Side-chain replacements in an antibody Fv modelled against a DUF86 protein

The target was a DUF86 domain-containing protein from Rhizobiaceae, possibly a single domain of it: MNDTSLVEHLLLMQEMAHDAEEFCADFDDAQFLADRKTQQACILNLLIMGECSARILKEQPAFADVFPHIPYRDMKGMRNHIAHGFSTLNLETIWATLDQFLPNVISILPAAIEAAIRYENDL

The starting Fv, with heavy (H:) and light (L:) chains each numbered sequentially, was: VH: QVQLEQSGAEVKKPGSSVKVSCKASGPYFTRFNISWVRQAPGQGLEWMGRIDPENGETNYAQKFQGRVTFTADKSTATSYMELRSLKSEDTAVYYCARGIPYYYGDALTVWGLGTTVTVSS VL: DIVMTQSPLSLPVIPGEPASISCRSSQSLLVRRGINLLDWYLQKPGQSPQLLIYLASTRASGVPDRFSGSGSGTDFTLTISRVEAEDVGVYYCLQVLPTSPYTFGGGTKLEIK

A model of the two together, with the target as the first chain:
């Protein structure tokens, strides 16, 4: 949506990240690979996070430059792979994303949100 | 530059009440919690509780349960802390702080300048 | 309530030297996936507190990289690799477990020798 602000994109990214982490909390890789419902829920949230990242890169490239700790291009690439390569998705790679990459994004989002609020105030 | 603007200093008598305001700048008032933290002269920080401005839900530290009320007014982007039955030990600086959620907690990322409340006879 | 114990109470340092502040919790702050719900704040003289570190080790926006947080469970450390004059003030840890009122440590006053 072209009316969504920078801060709202980050808040949505945060919500999707928290939800995906919660969905697979207490799972190991074998449990994730056996649970189609959890797989599909987590993949949707990763897709939405990637869309949020793509929107920030397109609509707010100056912010992405001043706050580079979010891996915007990696997340946009993740969205593209999910959206265009669904039939070839590697669930082990999805699990590695949830297990290793997602916690790092969650940890930087509070700082990103405050930086974005300040950035918007300075405009 | 002030993101959280607090009301001015208050001098109160024991047994009375005080209501401190905290006005948020910008359009995100309802998206974050507001915590209230006090600091008695020469002492450390003491968390009093928080409010979710979206739905008015509150969480109070047990020490203040029954004596404190937090409220939020969406139309003015202002939250309030009312402390009743004041005692001399309630003399403190009262801060509001914006909480950015992370997992089950929040980080107090932006603080008001504080409101001095003095309780003396 | 969870008791947070800081040491030392006062920490005089020479500029350029490292500093280390300890915070201990009466119960574990570790939740799932190695997440510790412990934050660090600095209150400079005459100022409001400011967030330095959250989630035990994540620096807040604009905080210099000479500040670092470490520890897990009940024992946490804030480290300043090279103290500068602007770092003077009182440092507080804060536990933010959702099942308990948030509680601050008693504070550690960092001052220049």

All structures, and every gain or loss described here, were computational estimates rather than measurements.

The first round tested H:Arg31Asn in CDR-H1, where arginine formed a salt bridge with target Glu8 and lay against target Leu11. The modelled interaction became weaker. Asparagine still reached Leu11 but, being short and neutral, could not keep the bridge, which probably explained the decline.

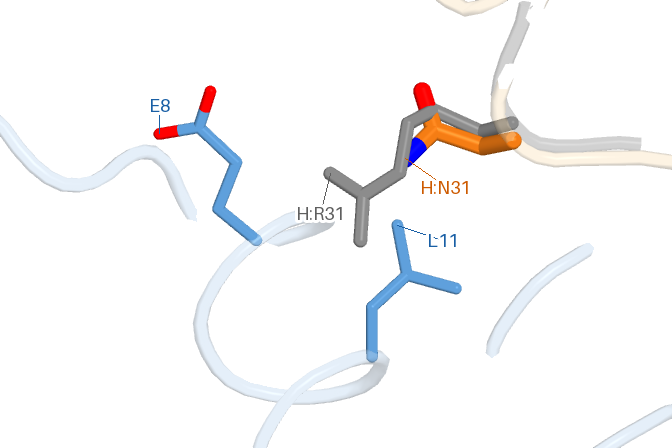
H:Arg31Asn beside target Glu8 and Leu11, with the old side chain gray, the new one orange and target residues blue. The close-ups each come from a single predicted structure, whose polar contacts are dashed; the text follows the consensus of the predictions, so the two can differ.

L:Arg32Tyr replaced a CDR-L1 arginine that paired with target Glu21 and Glu22 and rested on Glu21 and Ala25. This variant scored below the starting design. Tyrosine preserved the packing but neither salt bridge, suggesting that this acidic patch favored charge over bulk alone.

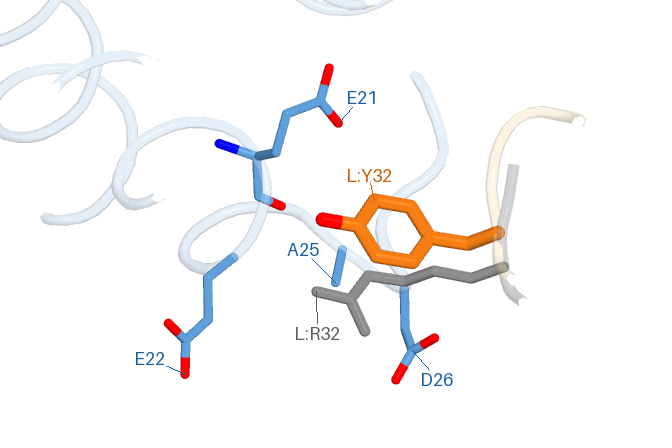
L:Arg32Tyr near target Glu21, Glu22 and Ala25.

In CDR-H3, H:Tyr104Glu replaced a tyrosine hydrogen-bonded to target Glu22. The variant was predicted to bind more tightly and became the best design so far. Glutamate found no lasting partner, and L:Arg33 lost a hydrogen bond to the backbone of target Cys24, so the contacts did not explain the gain.

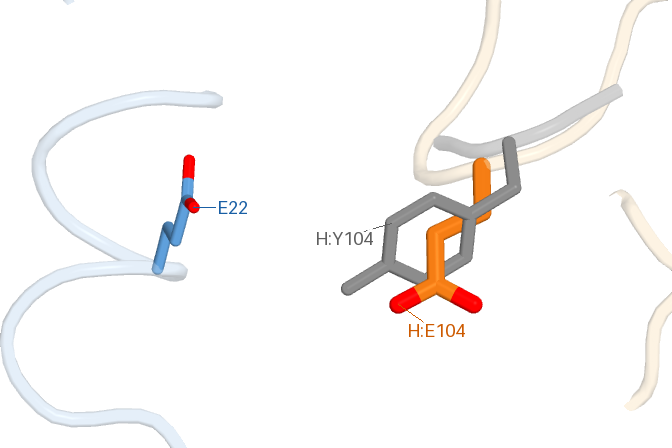
H:Tyr104Glu near target Glu22.

On that background came H:Tyr28His in CDR-H1. The tyrosine hydrogen-bonded to target Ser5 and Glu120 and packed against Val7 and Glu8. Predicted binding weakened. Histidine retained only Val7 and Glu120, perhaps because its shorter side chain could not span the whole site.

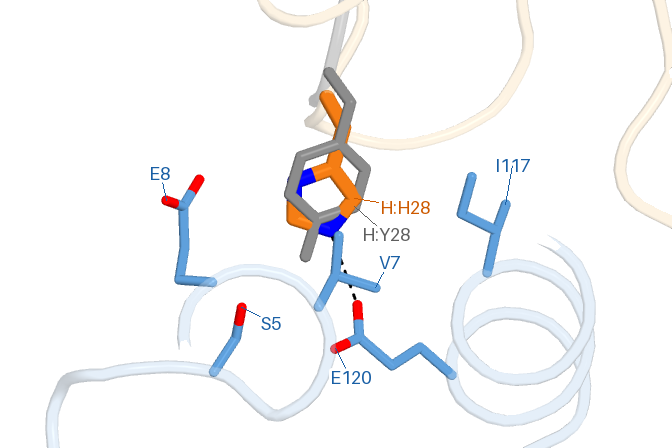
H:Tyr28His among target Ser5, Val7, Glu8 and Glu120.

The next round combined H:Phe32Pro with H:Arg98Tyr. The CDR-H1 phenylalanine sat on target Leu11, Ile113 and Ile117, while the CDR-H3 arginine formed a salt bridge with target Glu114. The pair scored far below the best design so far, and the Fv could not be placed reliably. Losing the hydrophobic cover, stiffening the loop with proline or removing the charge could each have contributed.

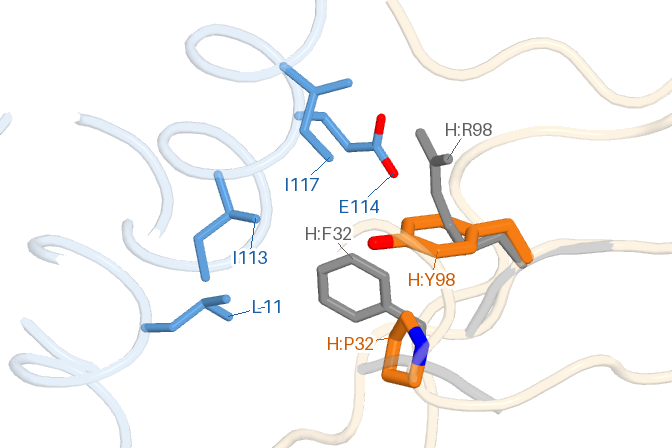
H:Phe32Pro and H:Arg98Tyr laid onto the earlier pose, near target Leu11, Ile113, Glu114 and Ile117.

H:Arg98Leu, again at the partner of Glu114, was paired with L:Tyr54Phe. This framework tyrosine hydrogen-bonded to the backbone of target Ser107 and Ala111 and packed against Ser107 and Pro110. The modelled interaction grew much weaker. Leucine made no persistent contact, and phenylalanine, lacking the hydroxyl, merely rested on Pro110 and Ala111. New contacts elsewhere apparently did not offset these polar losses, whose separate costs were unknown.

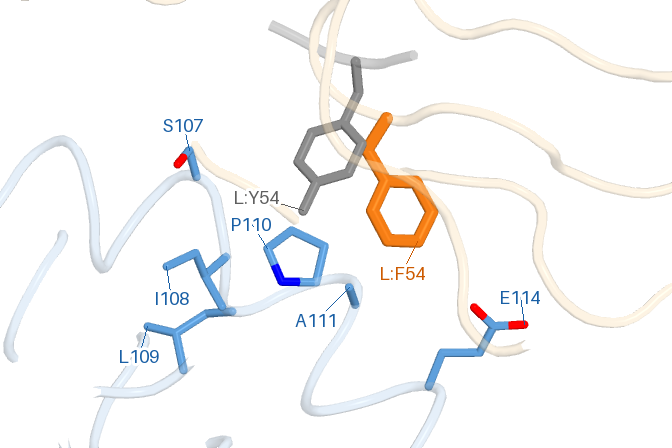
L:Tyr54Phe beside target Ser107, Pro110 and Ala111.

H:Arg31Ile returned to the arginine touching target Glu8 and Leu11. This variant was predicted to bind far more weakly. No dependable arrangement of the complex emerged. Like asparagine, isoleucine could not pair with Glu8, and its branched, nonpolar side chain may have suited that acidic neighborhood even less.

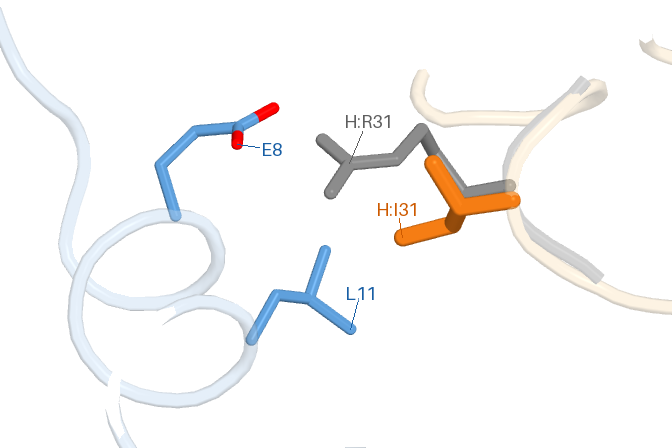
H:Arg31Ile laid onto the earlier pose, beside target Glu8 and Leu11.

Two CDR-H3 replacements followed, H:Arg98Lys and H:Tyr103Met. The arginine bridged to target Glu114; the tyrosine packed against target Glu21 and Ile106, with a backbone hydrogen bond to His18. Together they scored below the best design so far. Lysine kept the bridge, and methionine kept the backbone bond and Ile106 but packed on His18 instead of Glu21. Either the missing ring or lysine's more limited hydrogen bonding might have been responsible.

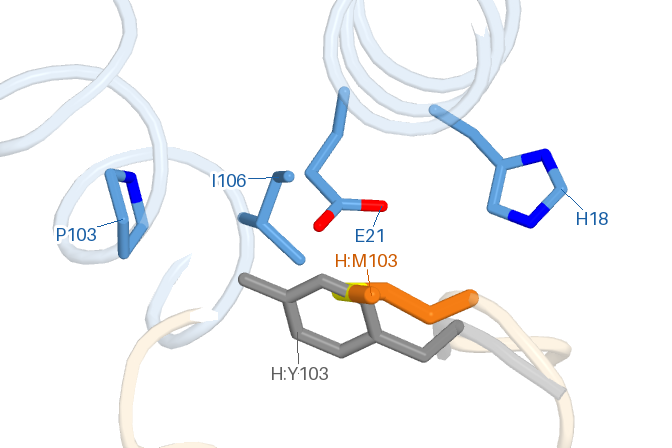
H:Tyr103Met among target His18, Glu21 and Ile106.

H:Tyr28Thr and H:Tyr103Ile together replaced the tyrosine at target Ser5, Val7, Glu8 and Glu120 and the one at His18, Glu21 and Ile106. Predicted binding fell sharply. The Fv adopted another pose, with isoleucine against target His81 and Gly85 and threonine only grazing Pro71, Asp74 and Phe101. Two smaller, branched residues seemed unable to hold the original site.

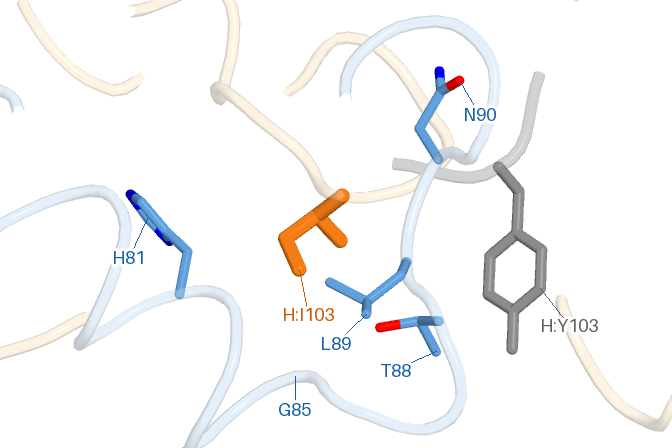
H:Tyr103Ile near target His81 and Gly85, with the old binder laid onto the new pose.

In the light chain, L:Arg33Ser accompanied L:Tyr54His. The CDR-L1 arginine paired with target Asp99, and the tyrosine engaged Ser107, Pro110 and Ala111. The modelled interaction became far weaker. Serine hydrogen-bonded to target Glu21 instead, while histidine kept Pro110 and the Ser107 backbone bond but lost the bond to Ala111. Both shortened side chains plausibly contributed.

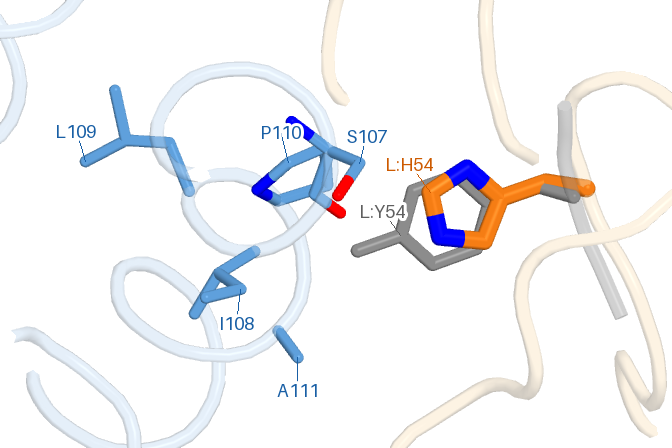
L:Tyr54His beside target Ser107, Pro110 and Ala111.

Another light-chain round joined L:Val31Leu, at a CDR-L1 position without stable target contact, to L:Ser61Asp, where the CDR-L2 serine touched target Ala111. The modelled interaction strengthened, and both replacements were carried forward. Leucine likewise stayed out of contact, whereas aspartate kept Ala111 and gained a salt bridge with target Arg118. That bridge was the likelier cause, although neither replacement was tested alone.

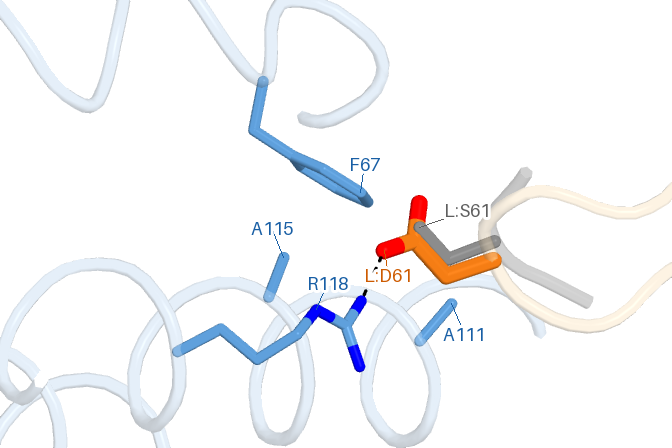
L:Ser61Asp near target Ala111 and Arg118.

L:Arg33Val then changed only the arginine paired with target Asp99. It scored far below the best design so far. Short, nonpolar valine held no contact with the target, which implied that the bridge mattered and that its loss could have contributed to the earlier serine result.

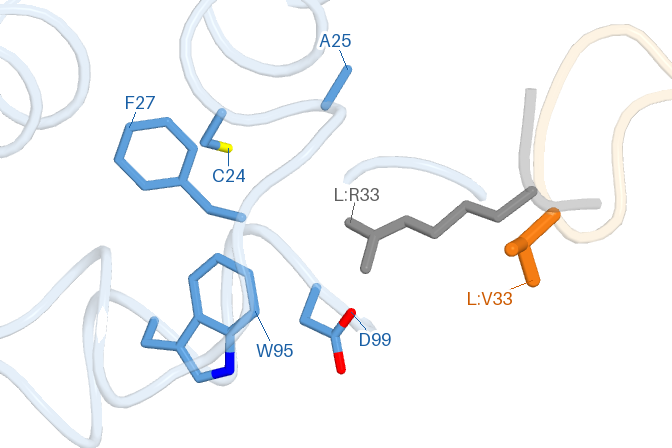
L:Arg33Val near target Ala25 and Asp99.

H:Asp106Glu lengthened a CDR-H3 residue that had no consistent contact with the target. Binding was predicted to be tighter, making this the best design so far. Glutamate gained no partner either, so the contacts offered no explanation.

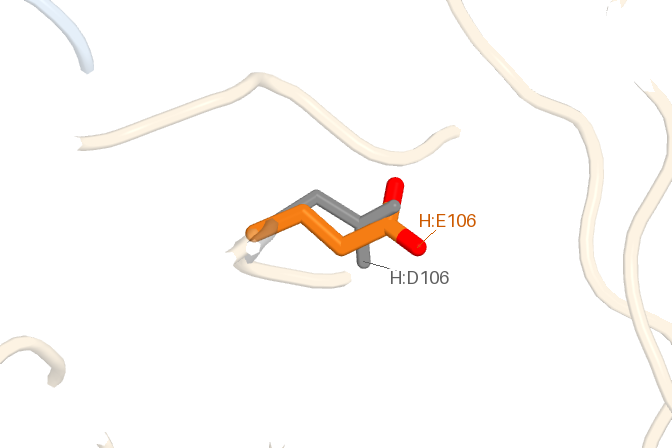
H:Asp106Glu, with no target residue close enough to be drawn.

H:Arg98Asn altered the partner of target Glu114 with no accompanying replacement. The modelled interaction weakened. Asparagine did not engage the target, and H:Thr109 also lost its hydrogen bond to Glu114, suggesting that arginine helped organize the contacts around this glutamate.

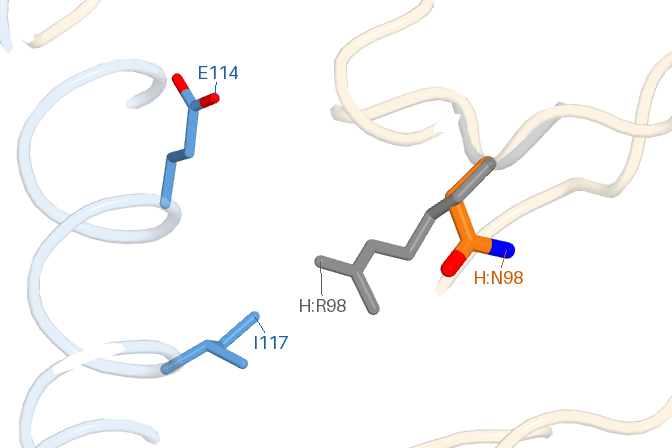
H:Arg98Asn near target Glu114 and Ile117.

H:Tyr102Glu was combined with L:Arg32Leu. The CDR-H3 tyrosine only brushed target His18 and Pro110, while the arginine bridged to Glu21 and lay on Ala25. This variant was predicted to bind much more weakly, and its placement was uncertain. Removing a positive charge and adding a negative one probably suited the acidic surface poorly, though the effects could not be separated.

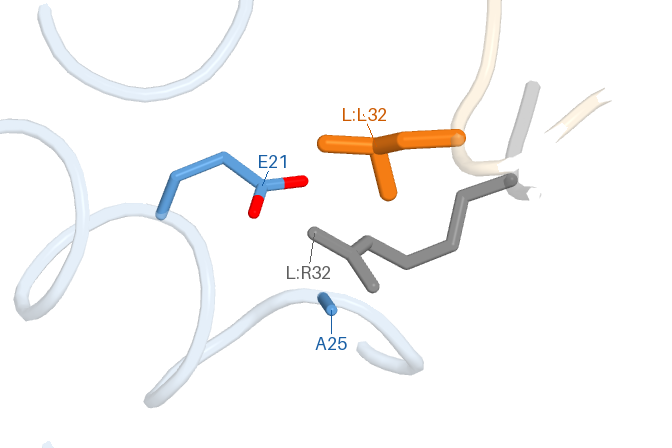
L:Arg32Leu laid onto the earlier pose, beside target Glu21 and Ala25.

H:Arg98Tyr, now on its own, again replaced the arginine bridging to target Glu114. It scored far below the best design so far. Tyrosine formed no stable contact, and H:Tyr28 lost its hold on target Ser5 and Glu8. Since asparagine also lacked the charge but cost less, the bulky ring may have further disturbed the fit.

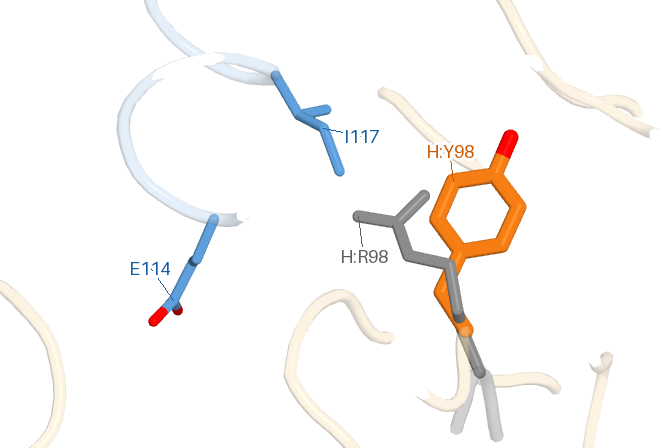
H:Arg98Tyr near target Glu114 and Ile117.

The best design overall carried H:Tyr104Glu, H:Asp106Glu, L:Val31Leu and L:Ser61Asp. It scored far above the start, with a confidently predicted interface, and its sequence was: VH: QVQLEQSGAEVKKPGSSVKVSCKASGPYFTRFNISWVRQAPGQGLEWMGRIDPENGETNYAQKFQGRVTFTADKSTATSYMELRSLKSEDTAVYYCARGIPYYEGEALTVWGLGTTVTVSS VL: DIVMTQSPLSLPVIPGEPASISCRSSQSLLLRRGINLLDWYLQKPGQSPQLLIYLASTRADGVPDRFSGSGSGTDFTLTISRVEAEDVGVYYCLQVLPTSPYTFGGGTKLEIK

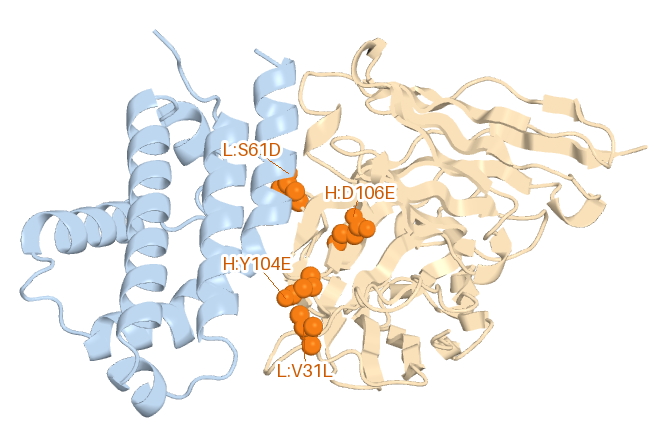
The final complex, with the target pale blue, the binder pale orange and side chains differing from the start as orange spheres.

The predictions favored arginines at H:31, H:98, L:32 and L:33, facing target Glu8, Glu114, Glu21 and Asp99, respectively. Every neutral replacement tested singly at these positions weakened the modelled interaction. They also favored tyrosine at H:28, reaching target Ser5 and Glu120. With less certainty, since these positions changed only in pairs, they supported H:Phe32 over target Leu11, Ile113 and Ile117, H:Tyr103 against Glu21 and Ile106, the L:Tyr54 hydroxyl at the target backbone, and L:Asp61 opposite Arg118.

Glutamates at H:104 and H:106 were preferred for reasons the contacts did not reveal, especially as H:Glu104 ended up near the like charge of target Glu22. The changes to avoid, on these predictions, were neutralizing the interface arginines and shrinking the aromatic residues that carried the packing.